# Minibinder variants against the pyruvate dehydrogenase complex repressor

Target, the pyruvate dehydrogenase complex repressor of Gammaproteobacteria: MTVKVTTQKVSDQVAERLEKLILDGSLPAGGKLASERDLALDYGVSRPSVRDAIKKLEAQGLVTRKQGDGTFVTKKLNDPFAEPLFELLANSPDSHYDLLEFRFALEGVTSYYAALRGTPSEFDDIRHAFLSIEQLADSEDLDLVAAAVVKFYLAIADASHNVMLLHLLRGLKDLLIHNVKENLVVFQSHNEIRQQLNLHRTELMETIVNGEPEQARQANRRHLAYIEKSLLALDQDNNKLQGSVRRLLSSPKR

Starting design, a 93-residue minibinder: GPGDFVFEIRPADSLLAQDPRDRAFVARVRREGAAPDDEDNTLNLFVIVNIDDGGDYEVLFLYEDGKDALLDDFQASPGFADFLAELIRLARQ

Folding the sequences together gives this model.
């Protein structure tokens, strides 16, 4: 039996704890931290020590203090695109298909690792997010539906336990919502397409929570490929999607 | 005697103690003979004790900024061994 003693400043330990919560997404960008009083109670430490920890986070650019209103996680942590670039991408027809290709490259991987690495609690979060989409099946508020769909994909990214993928996808949240909403607008009068998309999301949710990584990746790939195919078919009929046409996974020699 | 410390330890709950084997305590440590409200001679510690699979103890002291010298004096004092022994006794309960 040995006793090893280590010493550290209270403020440093509190700051490290808050940094981990920011990094793993428990404290989202733009989100408000608990008050200094509440943090002191939760951690069992003095309020001056919490204040010093918050000053350290502010010096690192991780939080911003707003006098009289509280402390907020820096919003730019989740927004890798400047607002002018976001507007350019959101308004370009070519960026719609480019974003689908991006989603195809990354969401299969997040689905795979969510199935491989997800905890029972994270699987419950994924089921809840999926059910929220179903509860909105008849909603005419397409912004709300798109937000629920993106929340489902972000719950999957949370369960992947890859902090780089999670933060990248969170940083693109508004662009992803815009992309999903544009798809919903195109598909709103096509019940057969909407039903198929629901079946794909059901298969994706089930393969993830049943711990089937390759099946989850393939379910995501089929879902996104079907979206592209459906958009291309409807574009030929009414030319709502301007710009160059692309195919997922296309090869000249296939 | 002169140069020694008196202390009081009590259990604490904290989100800083994440491992099920972690035991958290608060300790108020004061130079012997100092007044109870003498902040310059008082060291407030948050303590996390962990017992690994081999029965070895890891003790983390969290202390306030500006208390480095007082902490060093306490760790060098005769009372420090008694403090560690009491921590271990409480952590076993």
């Amino acid at each position: 039996m040995t006793v090893k003693v280590t010493t550290q400043k209270v403020s440093d330990q509190v700051a490290e704890r808050l940094e981990k919560l920011i990094l793993d997404g428990s404290l989202p960008a733009g989100g408000k931290l608990a008050s200094e009083r509440d943090l002191a109670l939760d951690y069992g430490v003095s309020r001056p020590s919490v204040r010093d920890a918050i000053k350290k986070l502010e010096a690192q650019g991780l939080v911003t203090r707003k006098q009289g209103d509280g402390t907020f996680v820096t919003k730019k942590l989740n927004d890798p695109f400047a607002e002018p670039l976001f507007e350019l991408l959101a308004n370009s027809p070519d960026s719609h298909y480019d974003l689908l290709e991006f989603r195809f490259a990354l969401e299969g991987v997040t689905s795979y690792y969510a199935a491989l690495r997800g905890t029972p609690s994270e699987f419950d979060d994924i089921r809840h997010a999926f059910l929220s989409i179903e509860q909105l099946a008849d909603s005419e508020d397409l912004d709300l539906v798109a937000a629920a769909v993106v929340k489902f994909y972000l719950a999957i990214a949370d369960a992947s336990h890859n902090v780089m993928l999670l933060h990248l996808l969170r940083g693109l949240k508004d662009l992803l919502i815009h992309n999903v909403k544009e798809n919903l607008v195109v598909f709103q009068s096509h019940n057969e397409i909407r039903q198929q998309l629901n079946l794909h999301r059901t298969e994706l949710m089930e393969t993830i929570v049943n711990g089937e990584p390759e099946q989850a990746r393939q379910a995501n790939r089929r879902h996104l490929a079907y979206i592209e195919k459906s958009l291309l078919a409807l574009d030929q009929d009414n030319n709502k999607l301007q710009g160059s046409v692309r195919r997922l996974l296309s090869s000249p020699k296939r | 005697g002169p140069g020694d410390f008196v202390f009081e330890i009590r259990p604490a709950d904290s989100l800083l103690a994440q491992d099920p084997r972690d035991r958290a305590f608060v300790a108020r440590v004061r130079r012997e003979g100092a007044a109870p409200d003498d902040e310059d001679n008082t060291l407030n510690l948050f303590v996390i004790v962990n017992i690994d699979d081999g029965g070895d103890y890891e003790v983390l002291f969290l202390y306030e900024d500006g208390k480095d010298a007082l902490l060093d004096d306490f760790q060098a004092s005769p009372g420090f061994a008694d403090f560690l022994a009491e921590l271990i006794r409480l952590a076993r309960q």

The site centred on the target's N-terminal strand, Thr2 to Lys9, which paired with the binder's fourth strand through backbone hydrogen bonds. Side chains from both binder helices lay against this target strand. Nearby, a binder loop carrying Ser14, Leu15, Leu16 and Gln18 met a helical surface formed by the target's Gln13, Arg17, Asp42 and Tyr43.

Every structure and binding outcome described here was computed, not measured. Each mutant was made from the best design up to that point, called the baseline, and compared with it.

## The pairing strand and the binder's helices

The swap Y57L left predicted affinity about the same, and the starting design remained the baseline. In the binder's pairing strand, Tyr57 had rested against the target's Met1 and Val3 while its backbone bonded to Thr2 and Lys4. Leucine did all of this too, which suggested that the aromatic ring was dispensable.

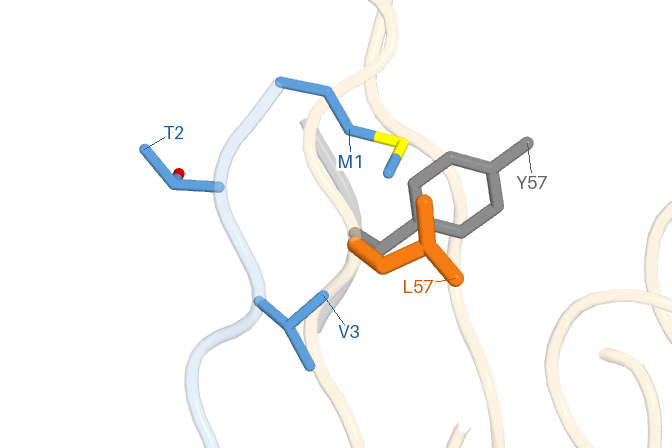
Y57L, with the old side chain in gray, the new one in orange, and the target's Met1, Thr2 and Val3 in blue. Only one of the repeated predictions is pictured each time, with dashes for its possible hydrogen bonds; the text counts only contacts that most of the models share.

With Y57V and Q75L together, predicted affinity increased, and this mutant became the baseline. Val57 kept the backbone bonds and the contact with target Val3, though it missed Met1 in this model. On the binder's first helix, Gln75 had grazed the target's Val5 and Thr7, whereas Leu75 brushed only Thr7. Binder Leu84 also gained a contact with target Val3. Valine generally suits strands and leucine suits helices, so either swap might have steadied the binder, but their effects were not separated.

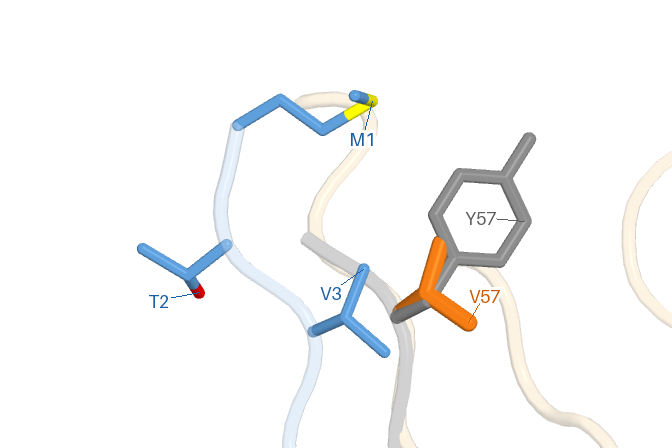
Y57V beside the target's Met1, Thr2 and Val3.

Combining F61I with D65E increased predicted affinity, and both swaps were carried forward. In the pairing strand, Ile61 retained the phenylalanine's backbone bonds to target Thr6 and Gln8 and its contact with Val5, but no longer leaned on Thr7. In the following loop, Asp65 had hydrogen-bonded to target Ser11 close to the like-charged target Asp52. Glu65 shared both features and added salt bridges to the target's Lys9 and Lys56. The longer acid's reach was a plausible source of the gain, although Ile61 may also have contributed. Binder Leu84 lost its contact with target Val3.

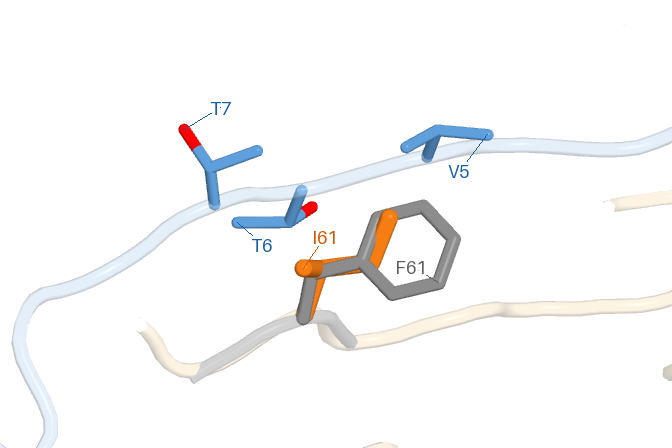
F61I opposite the target's Val5, Thr6 and Thr7.

L84I made no appreciable difference to predicted affinity and was not kept. Leu84, on the binder's second helix, had sat against target Val5, while isoleucine only skimmed Val3 and Val5. A looser fit from a similarly hydrophobic side chain was apparently tolerated.

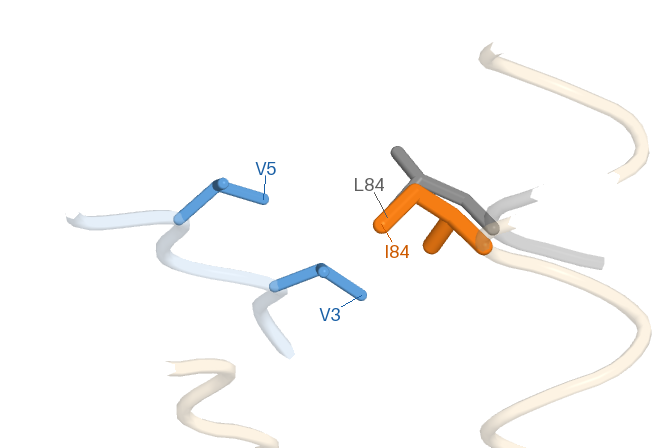
L84I near the target's Val3 and Val5.

## The target's helical surface and its surroundings

F46L produced a large increase in predicted affinity and entered the baseline. Phe46, on the binder's third strand, had made only glancing contact with the target's Tyr43 and Gly44. Leucine touched them just as lightly and also brushed Val45. Such small changes in contact did not explain the size of the gain. One possibility was that the smaller, more flexible side chain let the surrounding surfaces fit together better.

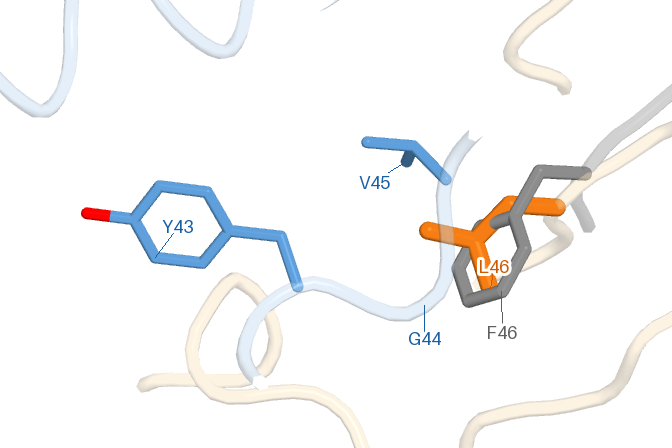
F46L facing the target's Tyr43, Gly44 and Val45.

When the binder received D52L and E64G, predicted affinity decreased, so the baseline stood. Binder position 52, on the third strand, had no lasting contact with the target as either aspartate or leucine. Glu64, in the loop after the pairing strand, had lightly touched the target's Val10, Ser46 and Ser49, and glycine lost those contacts. Glycine may have loosened the loop that presented Glu65, or Leu52 may have disturbed the binder's own structure.

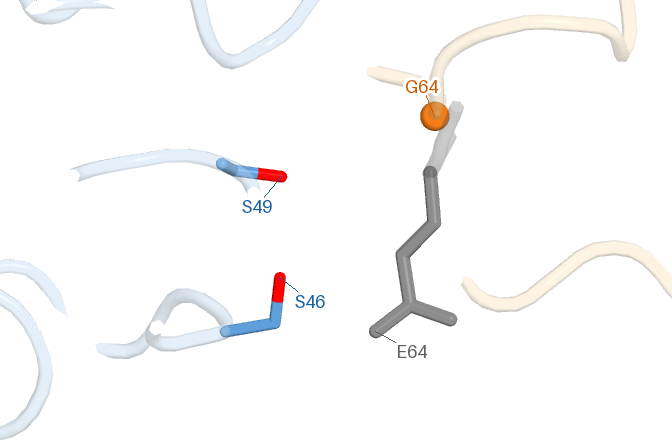
E64G near the target's Ser46 and Ser49.

After D13T, predicted affinity was essentially unchanged, and the swap was dropped. Asp13, in the binder loop facing the helical surface, had grazed target Asp42, and threonine grazed Gly44 instead. Elsewhere, binder Leu75 settled against target Thr7. Removing an acid near another acid might seem helpful, but this position was probably too peripheral for the charge to matter.

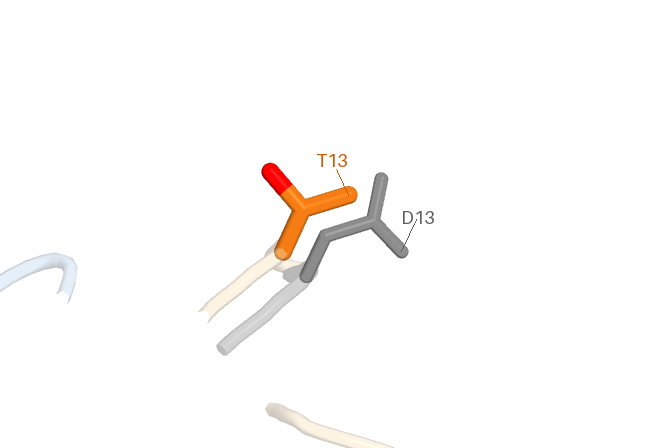
D13T, with no target residue close enough to be drawn.

The pair Q18Y and D56S decreased predicted affinity, and neither swap was retained. In the binder loop, Gln18 had both lain against target Arg17 and hydrogen-bonded to it. Tyrosine stayed against Arg17 and reached the target's Ser251 and Pro252, but lost the hydrogen bond. At the start of the pairing strand, Asp56 had bonded to both the backbone and the side chain of target Thr2, and serine kept only the side-chain bond. The added packing seemingly did not make up for the lost polar contacts, though this mutant alone could not show which swap was costly.

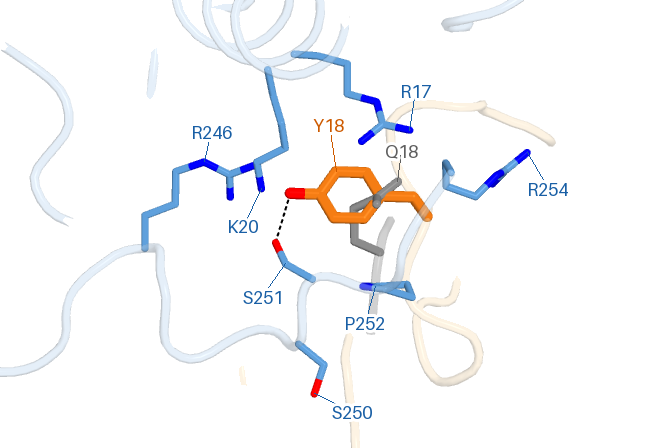
Q18Y among target residues including Arg17, Lys20, Ser251 and Pro252.

A mutant carrying L15V and I61N showed a decrease in predicted affinity and was set aside. In the loop, Val15 preserved the leucine's backbone bond to target Asp42 and its contacts with Asp42 and Tyr43. Asn61 maintained the strand pairing but left target Val5 for Thr7, and binder Glu65 came up against target Asp52. Both phenylalanine and isoleucine at position 61 had covered Val5, so losing that hydrophobic cover to a polar residue poorly suited to strands was a likely cause. A cost from the shorter Val15 could not be excluded.

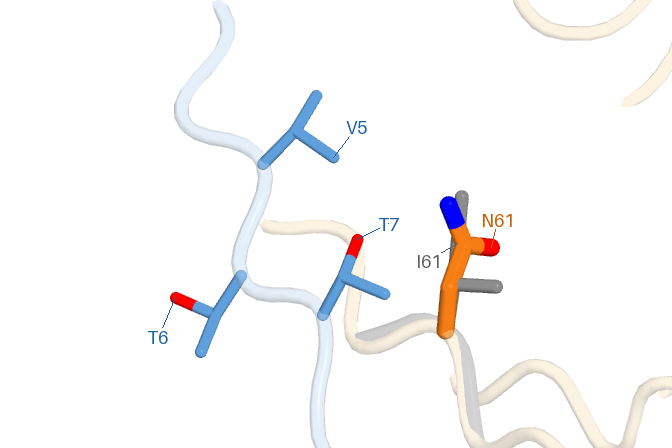
I61N alongside the target's Val5, Thr6 and Thr7.

V26H increased predicted affinity, giving a new baseline. Val26, on the binder's second strand, had scarcely reached target Gly44. Histidine lay against this loop residue and hydrogen-bonded to its backbone. Glycine leaves its backbone unusually accessible, and a longer side chain with a polar ring probably took advantage of that.

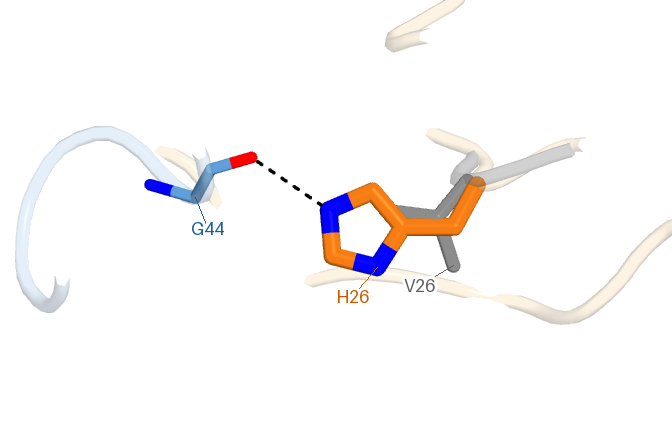
V26H next to the target's Gly44.

## The start of the pairing strand and the flanking loops

With D56G, predicted affinity held roughly steady, and the baseline kept Asp56. Glycine gave up the aspartate's hydrogen bonds to target Thr2 and formed no stable contact in their place. These bonds at the tip of the target chain therefore seemed to be worth little. That pointed to Q18Y as the likelier cause of the earlier decrease with D56S, without proving it.

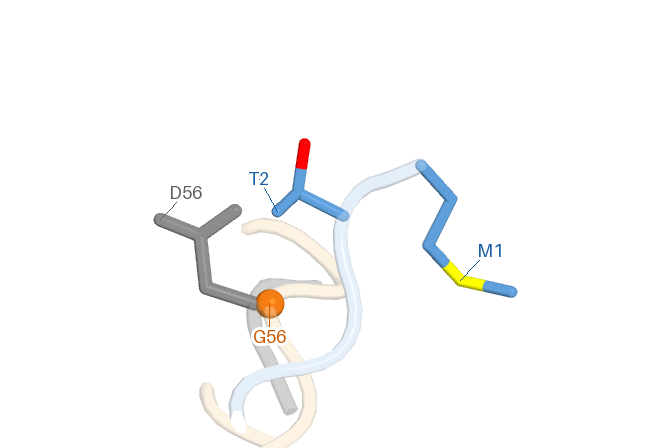
D56G by the target's Met1 and Thr2.

E58I neither clearly increased nor decreased predicted affinity and was not adopted. Both glutamate and isoleucine at this position in the pairing strand made only faint contact with target Lys4. The glutamate had formed no steady salt bridge with that lysine, so there was presumably little to lose.

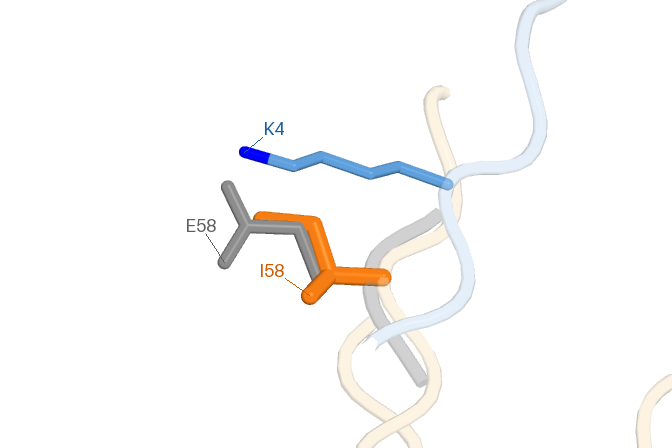
E58I across from the target's Lys4.

The charge reversal E64R gave much the same predicted affinity as the baseline, which stayed in place. Arginine skimmed the target's Val10, Ser46 and Ser49 just as glutamate had. None of these partners is charged, which fitted an indifference to the sign of the charge. The decrease with D52L and E64G was thus unlikely to have come simply from losing the acid at binder position 64.

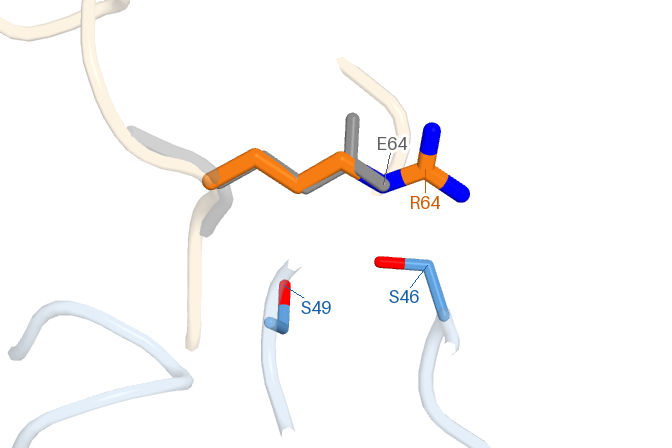
E64R beside the target's Ser46 and Ser49.

Together, D13L and D56Y left predicted affinity about level, and neither was carried forward. Leu13, like the aspartate before it, only brushed the target's Asp42 and Gly44. Tyr56 rested against target Thr2 instead of hydrogen-bonding to it. The result agreed with the single swaps at these binder positions, both of which appeared to accept quite different side chains.

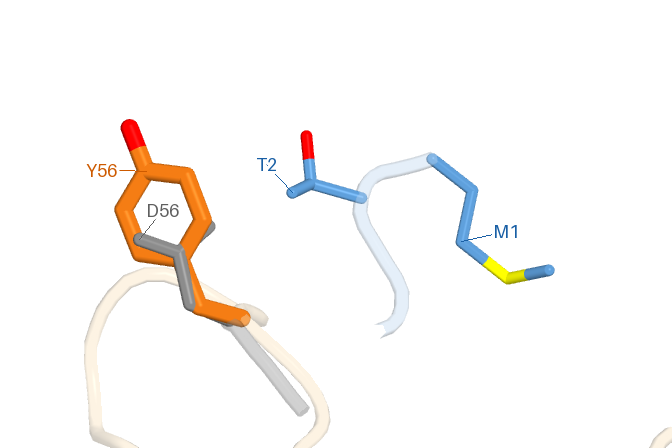
D56Y near the target's Met1 and Thr2.

V57S had little effect on predicted affinity, so Val57 stayed. Serine preserved the backbone bonds to target Thr2 and Lys4 and the contact with Val3. It lost the contact with target Met1 that valine made in this baseline, while binder Ile88 gained one with target Val3. Taken with Y57L, this suggested that position 57 contributed mainly through its backbone.

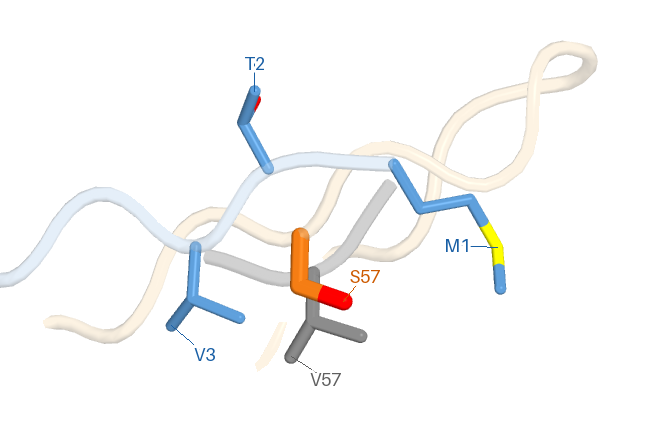
V57S opposite the target's Met1, Thr2 and Val3.

## The whole interface

The best design carried V26H, F46L, Y57V, F61I, D65E and Q75L. It showed a large increase in predicted affinity over the start, and its interface was modelled with confidence.

Final sequence: GPGDFVFEIRPADSLLAQDPRDRAFHARVRREGAAPDDEDNTLNLLVIVNIDDGGDVEVLILYEEGKDALLDDFLASPGFADFLAELIRLARQ

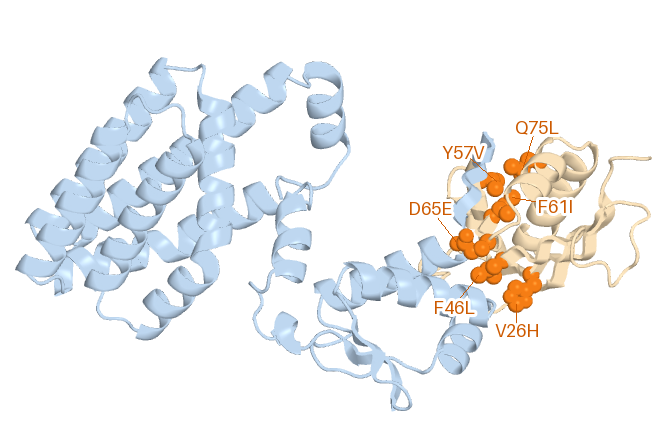
The final complex, with the target in pale blue, the binder in pale orange and the side chains that differ from the start as orange spheres.

The predictions favored a binder that paired with the target's N-terminal strand through the backbones of positions 57, 59, 61 and 63. Hydrophobic side chains backed up that pairing: binder Val59, Ile61, Phe80 and Leu84 surrounded target Val5, Tyr63 and Leu71 covered target Thr7, and Leu62 met target Val10. At the far end of the strand, the favored design presented acids, with Glu65 reaching the target's Lys9 and Lys56, and Asp68 also pairing with Lys9.

On the helical surface, the best model kept binder Leu15 and Leu16 against target Tyr43, and a hydrogen-bonding Gln18 at target Arg17. The clearest preferences, each isolated by a single swap, lay around target Gly44: leucine over phenylalanine at binder position 46, and a histidine at position 26 able to reach the target backbone.

Binder positions 13, 56, 57 and 58 tolerated varied side chains, and position 64 accepted either charge. The predictions argued against asparagine at 61 with valine at 15, tyrosine at 18 with serine at 56, and glycine at 64 with leucine at 52. Because these came in pairs, the specific things to avoid remained inferences: uncovering target Val5, losing the hydrogen bond to target Arg17, and loosening the binder's structure near Glu65.